Designing a minibinder against the bacterial UPF0102 protein A3G21_09875

The target is A3G21_09875, a bacterial protein of the UPF0102 family. The binding site centres on a helical surface that mixes arginines with nonpolar side chains, and it extends onto neighbouring strands and loops.

Target sequence: MARQAFGKCGEDLAVEELERRGYAILERRYRTRRGEIDIVARDGDVLVFVEVKARATTDFGTAAEAVTARKQRRLVWMATDYLARHCPVYPQCRFDVVAIDGVGESQQLTVYTNAFDAY

The starting design is a helical minibinder of 91 residues: MDAREEYLRRLIRIYQAAREGPSNPFAPRIRKVLKVRIKALVEYFGHDDPQVQELLALVADDLAEDDDDDEEFDAEIAEDDIEYARRLDSQ

Computed backbone of the complex, before any changes:
């Protein structure tokens, strides 16, 4: 795994925010053959797969859904890989997104729970 | 039996739990991906393995249903699981 040369990354900020919200962090950069899950965490009894995104725009909308749908299927595959290897008893699961807006001291983090609903 | 069959058993167990558990908007996505993975491994093992036949009975109706969202991505998923099963077999 290549090291990041920059200072505190969005992933570090996301971990801090999730911990403030009471999540227990289980994994960071969980590797599979199809990529990495940014964060695997637990919110109570719910296993949460988290994607961290820097937002250049506020467009989380439908115009990007075809591209994001393929990315969502990849994330679901990676989650099933985690479940198969690490969870002998199936937990409740969900996907969250941590969006980071802005740069420097003006950064704001938003946590979207259930960001990848069945729709 | 061996690690390959235990892997398939785990996938089927997760599939059944996602189907039978409380309503969860994410569960349909998990079931869809698991169905592709299970189908590929069953075809790789062959249907005459007794443990595969027992496991197939648990999900056979669901596996017969057609999913057509992304055949290229589904093929990639299937190939990856088959390669993993080969590594478990070769030890």
């Amino acid at each position: 795994m290549a090291r990041q040369a920059f200072g505190k990354c969005g992933e570090d900020l996301a971990v801090e925010e999730l911990e403030r919200r009471g999540y227990a962090i289980l994994e960071r950069r969980y590797r599979t053959r199809r990529g990495e899950i940014d964060i695997v965490a637990r919110d109570g009894d719910v296993l949460v797969f988290v994607e961290v995104k820097a937002r250049a725009t506020t467009d989380f909308g439908t115009a990007a859904e075809a591209v994001t749908a393929r990315k969502q299927r990849r994330l679901v595959w990676m989650a099933t890989d985690y479940l198969a290897r690490h969870c002998p008893v199936y937990p409740q699961c969900r996907f969250d997104v941590v969006a980071i807006d802005g740069v420097g001291e003006s950064q704001q983090l938003t946590v979207y729970t259930n960001a990848f609903d069945a729709y | 039996m061996d690690a390959r069959e235990e892997y398939l058993r785990r996938l089927i167990r997760i599939y059944q739990a996602a189907r039978e558990g409380p309503s969860n908007p994410f569960a349909p996505r998990i079931r869809k991906v698991l169905k592709v993975r299970i189908k590929a491994l069953v075809e790789y093992f062959g249907h005459d393995d007794p443990q595969v036949q027992e496991l197939l009975a648990l999900v056979a109706d669901d596996l017969a249903e057609d999913d057509d969202d992304d055949e290229e991505f589904d093929a990639e998923i299937a190939e990856d699981d088959i390669e993993y099963a080969r590594r478990l077999d070769s030890q």

Nothing here has been tested at the bench; structures and binding effects alike are computed predictions. Each mutant is made from the best design so far, called the baseline, and compared with it. Edits are always to the binder, and they carry forward only when a mutant becomes the baseline.

Problem: Binder R13, in helix 1, hydrogen-bonds to the backbone of target P88, while binder E76, in helix 4, bonds through its own backbone to target R34. What does R13→M/E76→S do?

Solution: Predicted affinity is about the same, so the baseline stays. M13 has no steady partner, whereas S76 keeps the backbone bond and adds another hydrogen bond to target R34. A few contacts elsewhere disappear. Gains and losses may cancel, or neither side chain may matter much.

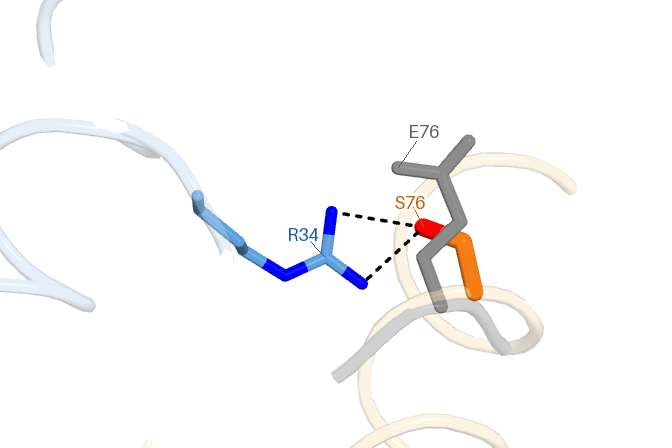
E76→S beside target R34, with the old side chain gray, the new one orange and target residues blue. These views use one predicted model apiece and draw its polar contacts as dashes; only those that persist from model to model count as bonds in the text.

Problem: Binder E76 carries a negative charge, yet engages target R34 only through its backbone. How does the shorter acid of E76→D fare?

Solution: Binding is predicted to be essentially unchanged, and the edit is dropped. D76 retains the backbone bond, rests against target R34 and forms a salt bridge with it. An ion pair may gain little here, since both charges must give up some contact with water.

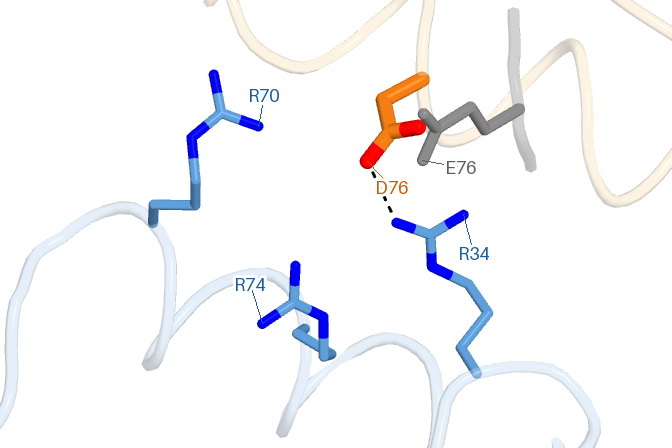
E76→D with target R34, R70 and R74.

Problem: Binder D74, in helix 4, forms a salt bridge with target R73. What follows from D74→N, which keeps the shape and removes the charge?

Solution: The edit is predicted to improve binding, and this mutant becomes the baseline. N74 has no steady target contact in this model. Binder K32 no longer sits near target R73, which may ease repulsion, but binder F26 also loses some packing, so the contacts do not fully explain the gain.

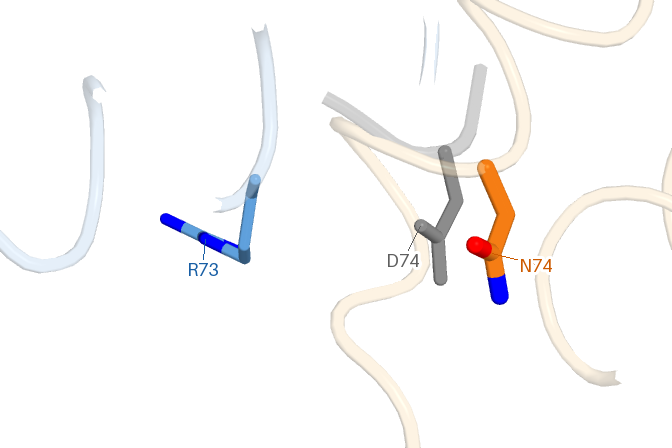
D74→N with target R73.

Problem: Binder R37, in helix 2, hydrogen-bonds to target T80 and forms a salt bridge with target D81. What is the effect of R37→H?

Solution: Predicted affinity is lower, so R37 stays. H37 preserves the hydrogen bond to target T80 but not the salt bridge. Histidine is shorter and mostly uncharged at neutral pH, which probably makes it a poorer partner for the target's acid.

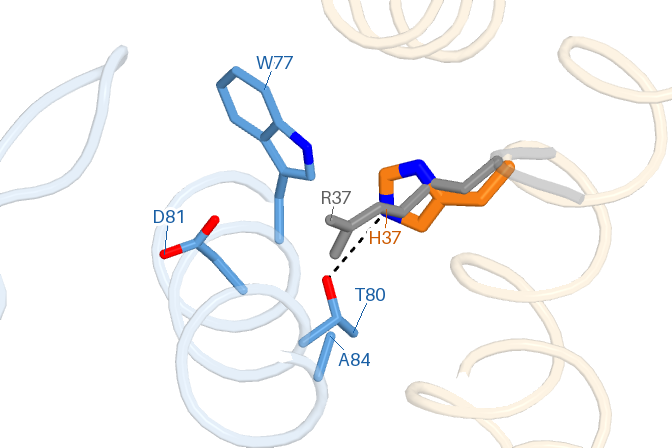
R37→H with target W77, T80, D81 and A84.

Problem: Binder R29, in helix 2, lies against target V76 and hydrogen-bonds to target Q72 and the backbone of target D117. Binder D70, in a loop, pairs with target R73. How does R29→K/D70→N compare?

Solution: Predicted binding holds level, and neither edit is kept. K29 retains only the contact with target V76, and N70 just grazes target R73. Binder F26 gains packing against target F49, V76 and C93, which may compensate for the missing polar bonds.

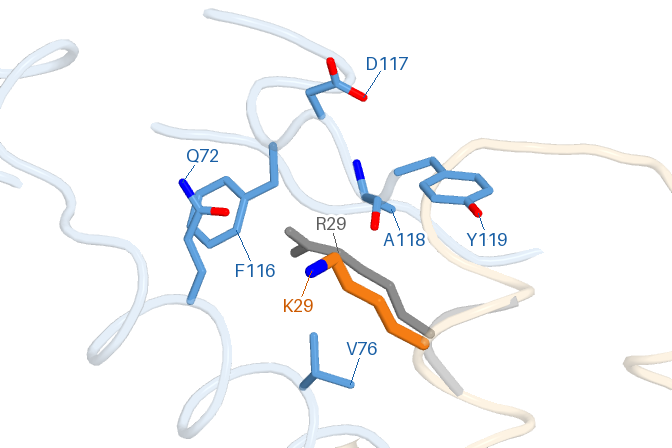
R29→K with target Q72, V76, F116 and D117.

Problem: Binder P25, in the loop before helix 2, only brushes target N114 and A118. What does P25→I do?

Solution: The model predicts no real change in affinity, and P25 remains. I25 settles against target N114 and D117. Both are polar, so they probably offer little reward for a larger hydrocarbon side chain.

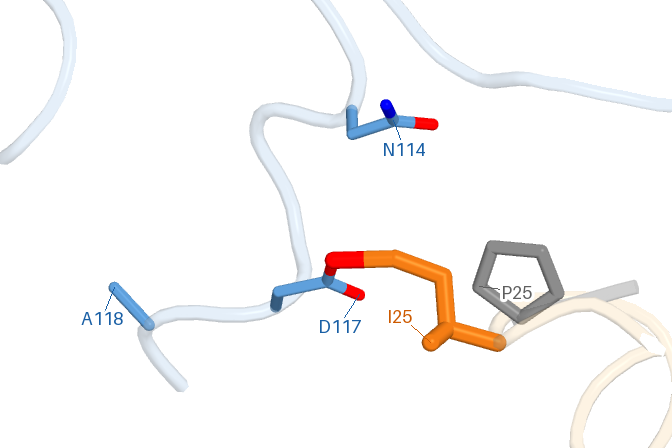
P25→I with target N114, D117 and A118.

Problem: The ring of binder F73, in helix 4, rests on target R73 and W77. What happens with F73→S?

Solution: This edit is predicted to weaken binding and is discarded. S73 still touches target R73 and hydrogen-bonds to it, but no longer reaches target W77. Binder R37 also loses its salt bridge to target D81. A small polar group apparently cannot replace the broad packing surface of the ring.

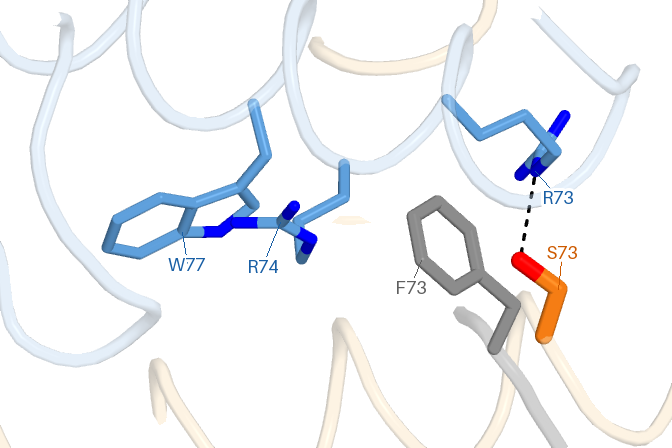
F73→S with target R73, R74 and W77.

Problem: Binder A17, in helix 1, touches target Y90. Binder R29 still contacts target V76 and hydrogen-bonds to target Q72 and D117. What comes of A17→M/R29→S?

Solution: Predicted affinity hardly moves, leaving the baseline in place. M17 meets the same tyrosine, and S29 touches target V76 without the hydrogen bonds. As with the earlier lysine, this suggests that those bonds are dispensable, although a second edit accompanies both tests.

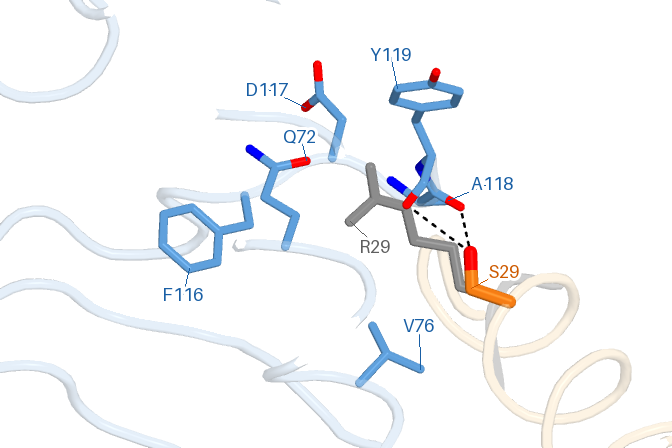
R29→S with target Q72, V76, F116 and D117.

Problem: Binder F26, in helix 2, sits against target R94, F95 and F116. One turn along, binder R29 contacts target Q72, V76 and D117. How does F26→M/R29→A fare?

Solution: The pair is predicted to strengthen binding, and both edits join N74 in the baseline. M26 fits against target F49, C93, R94 and F116, while A29 touches target V76 and F116. Elsewhere, binder D70 gains a salt bridge to target R70. A flexible methionine and a small alanine may suit this largely nonpolar patch, but neither can be credited alone.

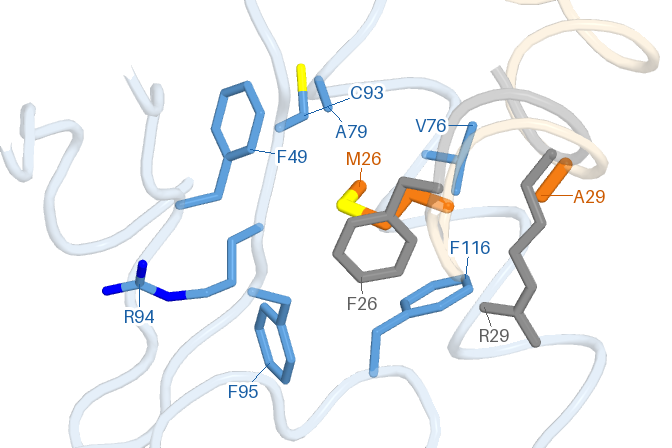
F26→M/R29→A with target F49, V76, C93, R94, F95 and F116.

Problem: Binder R87, in helix 4, places its positive charge near target R33. What is the effect of R87→Y?

Solution: Binding is predicted to stay much as it is, so the edit is not adopted. Y87 removes the like-charge pairing but finds no lasting target contact. The repulsion is probably mild, as flexible arginines can move apart.

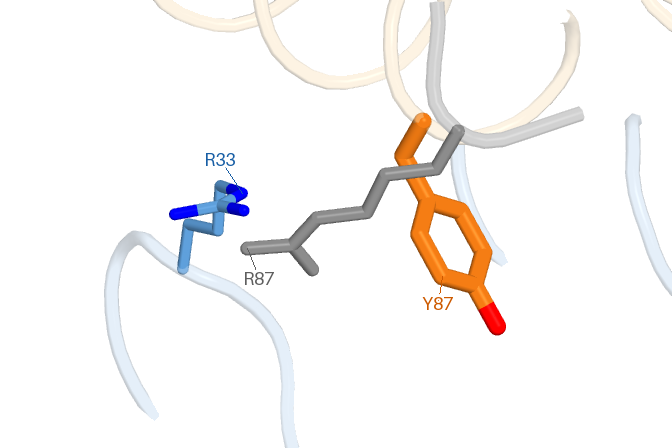
R87→Y with target R33.

Problem: Binder D80, in helix 4, touches target R33 and W77 and makes a salt bridge with the former. What does D80→L do?

Solution: Predicted affinity is similar, and D80 stays. L80 gives up the salt bridge and lies against target R34 and W77. Nonpolar packing may substitute for the charge pair, though several other contacts shift too.

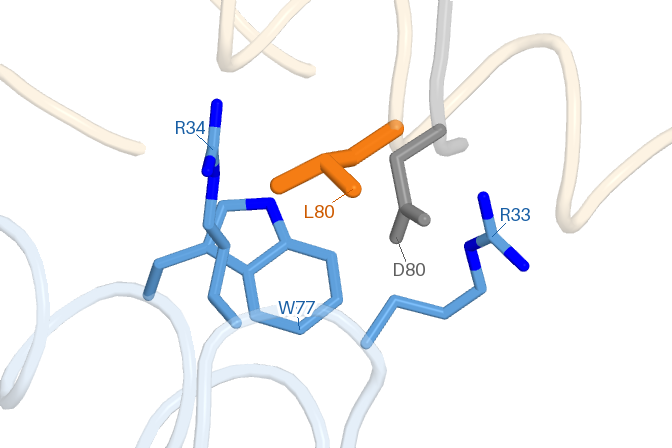
D80→L with target R33, R34 and W77.

Problem: Binder N24, in the loop before helix 2, hydrogen-bonds to target Q92, and binder A29 touches target V76 and F116. How does N24→H/A29→V compare?

Solution: Predicted affinity is far lower, and the mutant is set aside. H24 bonds to target Y90 instead, V29 loses target F116, and binder K32 again approaches target R73. The bulkier side chains may displace the start of helix 2, and valine is also less suited to helices than alanine. Either edit could be responsible.

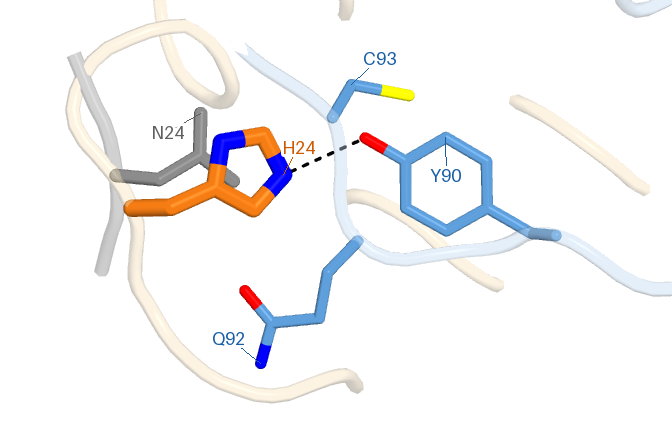
N24→H with target Y90, Q92 and C93.

Problem: Binder R37 bonds to target T80 and D81, while binder F73 now lies against target R73, R74 and W77. What follows from R37→Y/F73→L?

Solution: Together these edits are predicted to impair binding severely, and neither is kept. Y37 leans on target W77 without the polar bonds, and L73 touches only target R73. The loss plausibly reflects damage at both positions, though their shares cannot be separated.

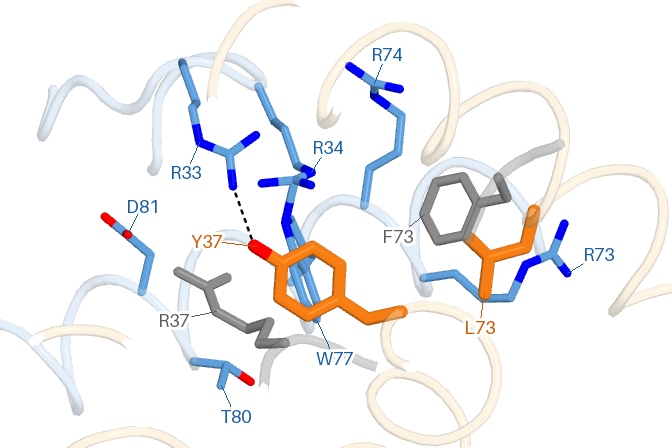
R37→Y/F73→L with target R73, R74, W77, T80 and D81.

Problem: Binder V33, in helix 2, sits among target V76, W77 and T80. What happens when V33→D puts an acid there?

Solution: Predicted affinity is higher, making this mutant the baseline. D33 touches target V76 and T80 but forms no salt bridge. Binder I30 gains packing with target L83, and binder R37 with target T80, while other contacts vanish. A negative charge may suit the arginine-rich surroundings, but the contacts give no clear explanation.

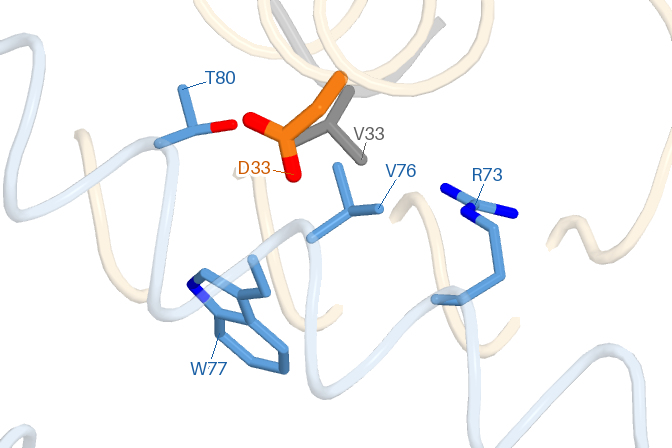
V33→D with target R73, V76, W77 and T80.

Problem: Binder R37 now hydrogen-bonds to the backbone of target W77, touches target T80 and pairs with target D81, close to target R85. What does R37→K do?

Solution: The edit is predicted to weaken binding greatly, so the baseline stands. K37 keeps the packing and the salt bridge but lacks the backbone hydrogen bond, and binder M26 and A29 both lose target F116. Charge alone seems insufficient: arginine's branched tip can bond to several partners across a span that lysine probably cannot match.

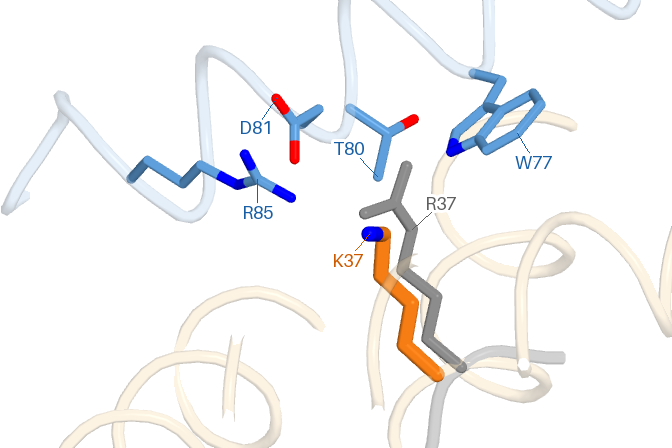
R37→K with target W77, T80, D81 and R85.

Problem: Binder F73 rests against target R73, R74 and W77. How does F73→I, another nonpolar side chain, fare?

Solution: Predicted affinity is lower, and F73 is retained. I73 touches target R70 and R73 but leaves target R74 and W77, and binder R37 loses its salt bridge. Serine, leucine and isoleucine all miss the tryptophan, suggesting that the ring's reach and flat shape matter beyond simple hydrophobicity.

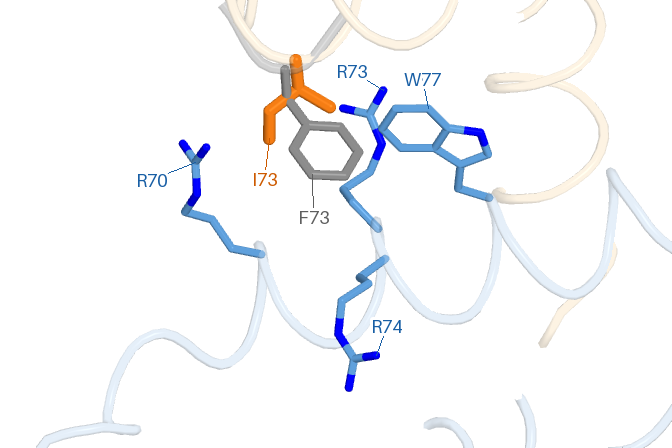
F73→I with target R70, R73, R74 and W77.

The best design overall carries F26→M/R29→A/V33→D/D74→N. Its predicted binding is far better than that of the starting design, and its interface is modelled with confidence.

Final sequence: MDAREEYLRRLIRIYQAAREGPSNPMAPAIRKDLKVRIKALVEYFGHDDPQVQELLALVADDLAEDDDDDEEFNAEIAEDDIEYARRLDSQ

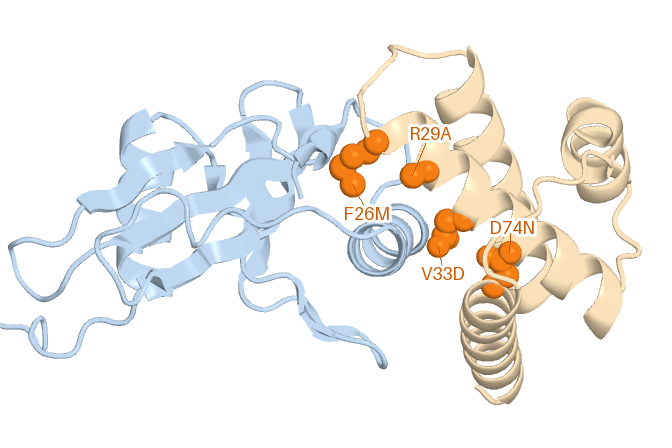
The final complex, with the target pale blue, the binder pale orange and side chains that differ from the start as orange spheres.

The predictions favor a binder with two anchors on the target's helical surface. One is arginine at binder position 37, reaching target T80, D81 and the backbone of W77. The other is phenylalanine at position 73, lying across target R73, R74 and W77. They also favor methionine at 26 together with alanine at 29 against the patch around target F49, V76 and F116. Aspartate at 33 and asparagine at 74 are preferred for less certain reasons, though N74 hydrogen-bonds to target R73 in the final model. Helix 1 adds nonpolar packing around target A84 and Y90.

The predictions argue against replacing either anchor, even with a chemically similar residue, and against combining histidine at 24 with valine at 29. The edits tried at binder positions 13, 17, 25, 70, 76, 80 and 87, some of them in pairs, leave predicted affinity about level, so an extra contact or salt bridge is not by itself a reason to expect tighter binding.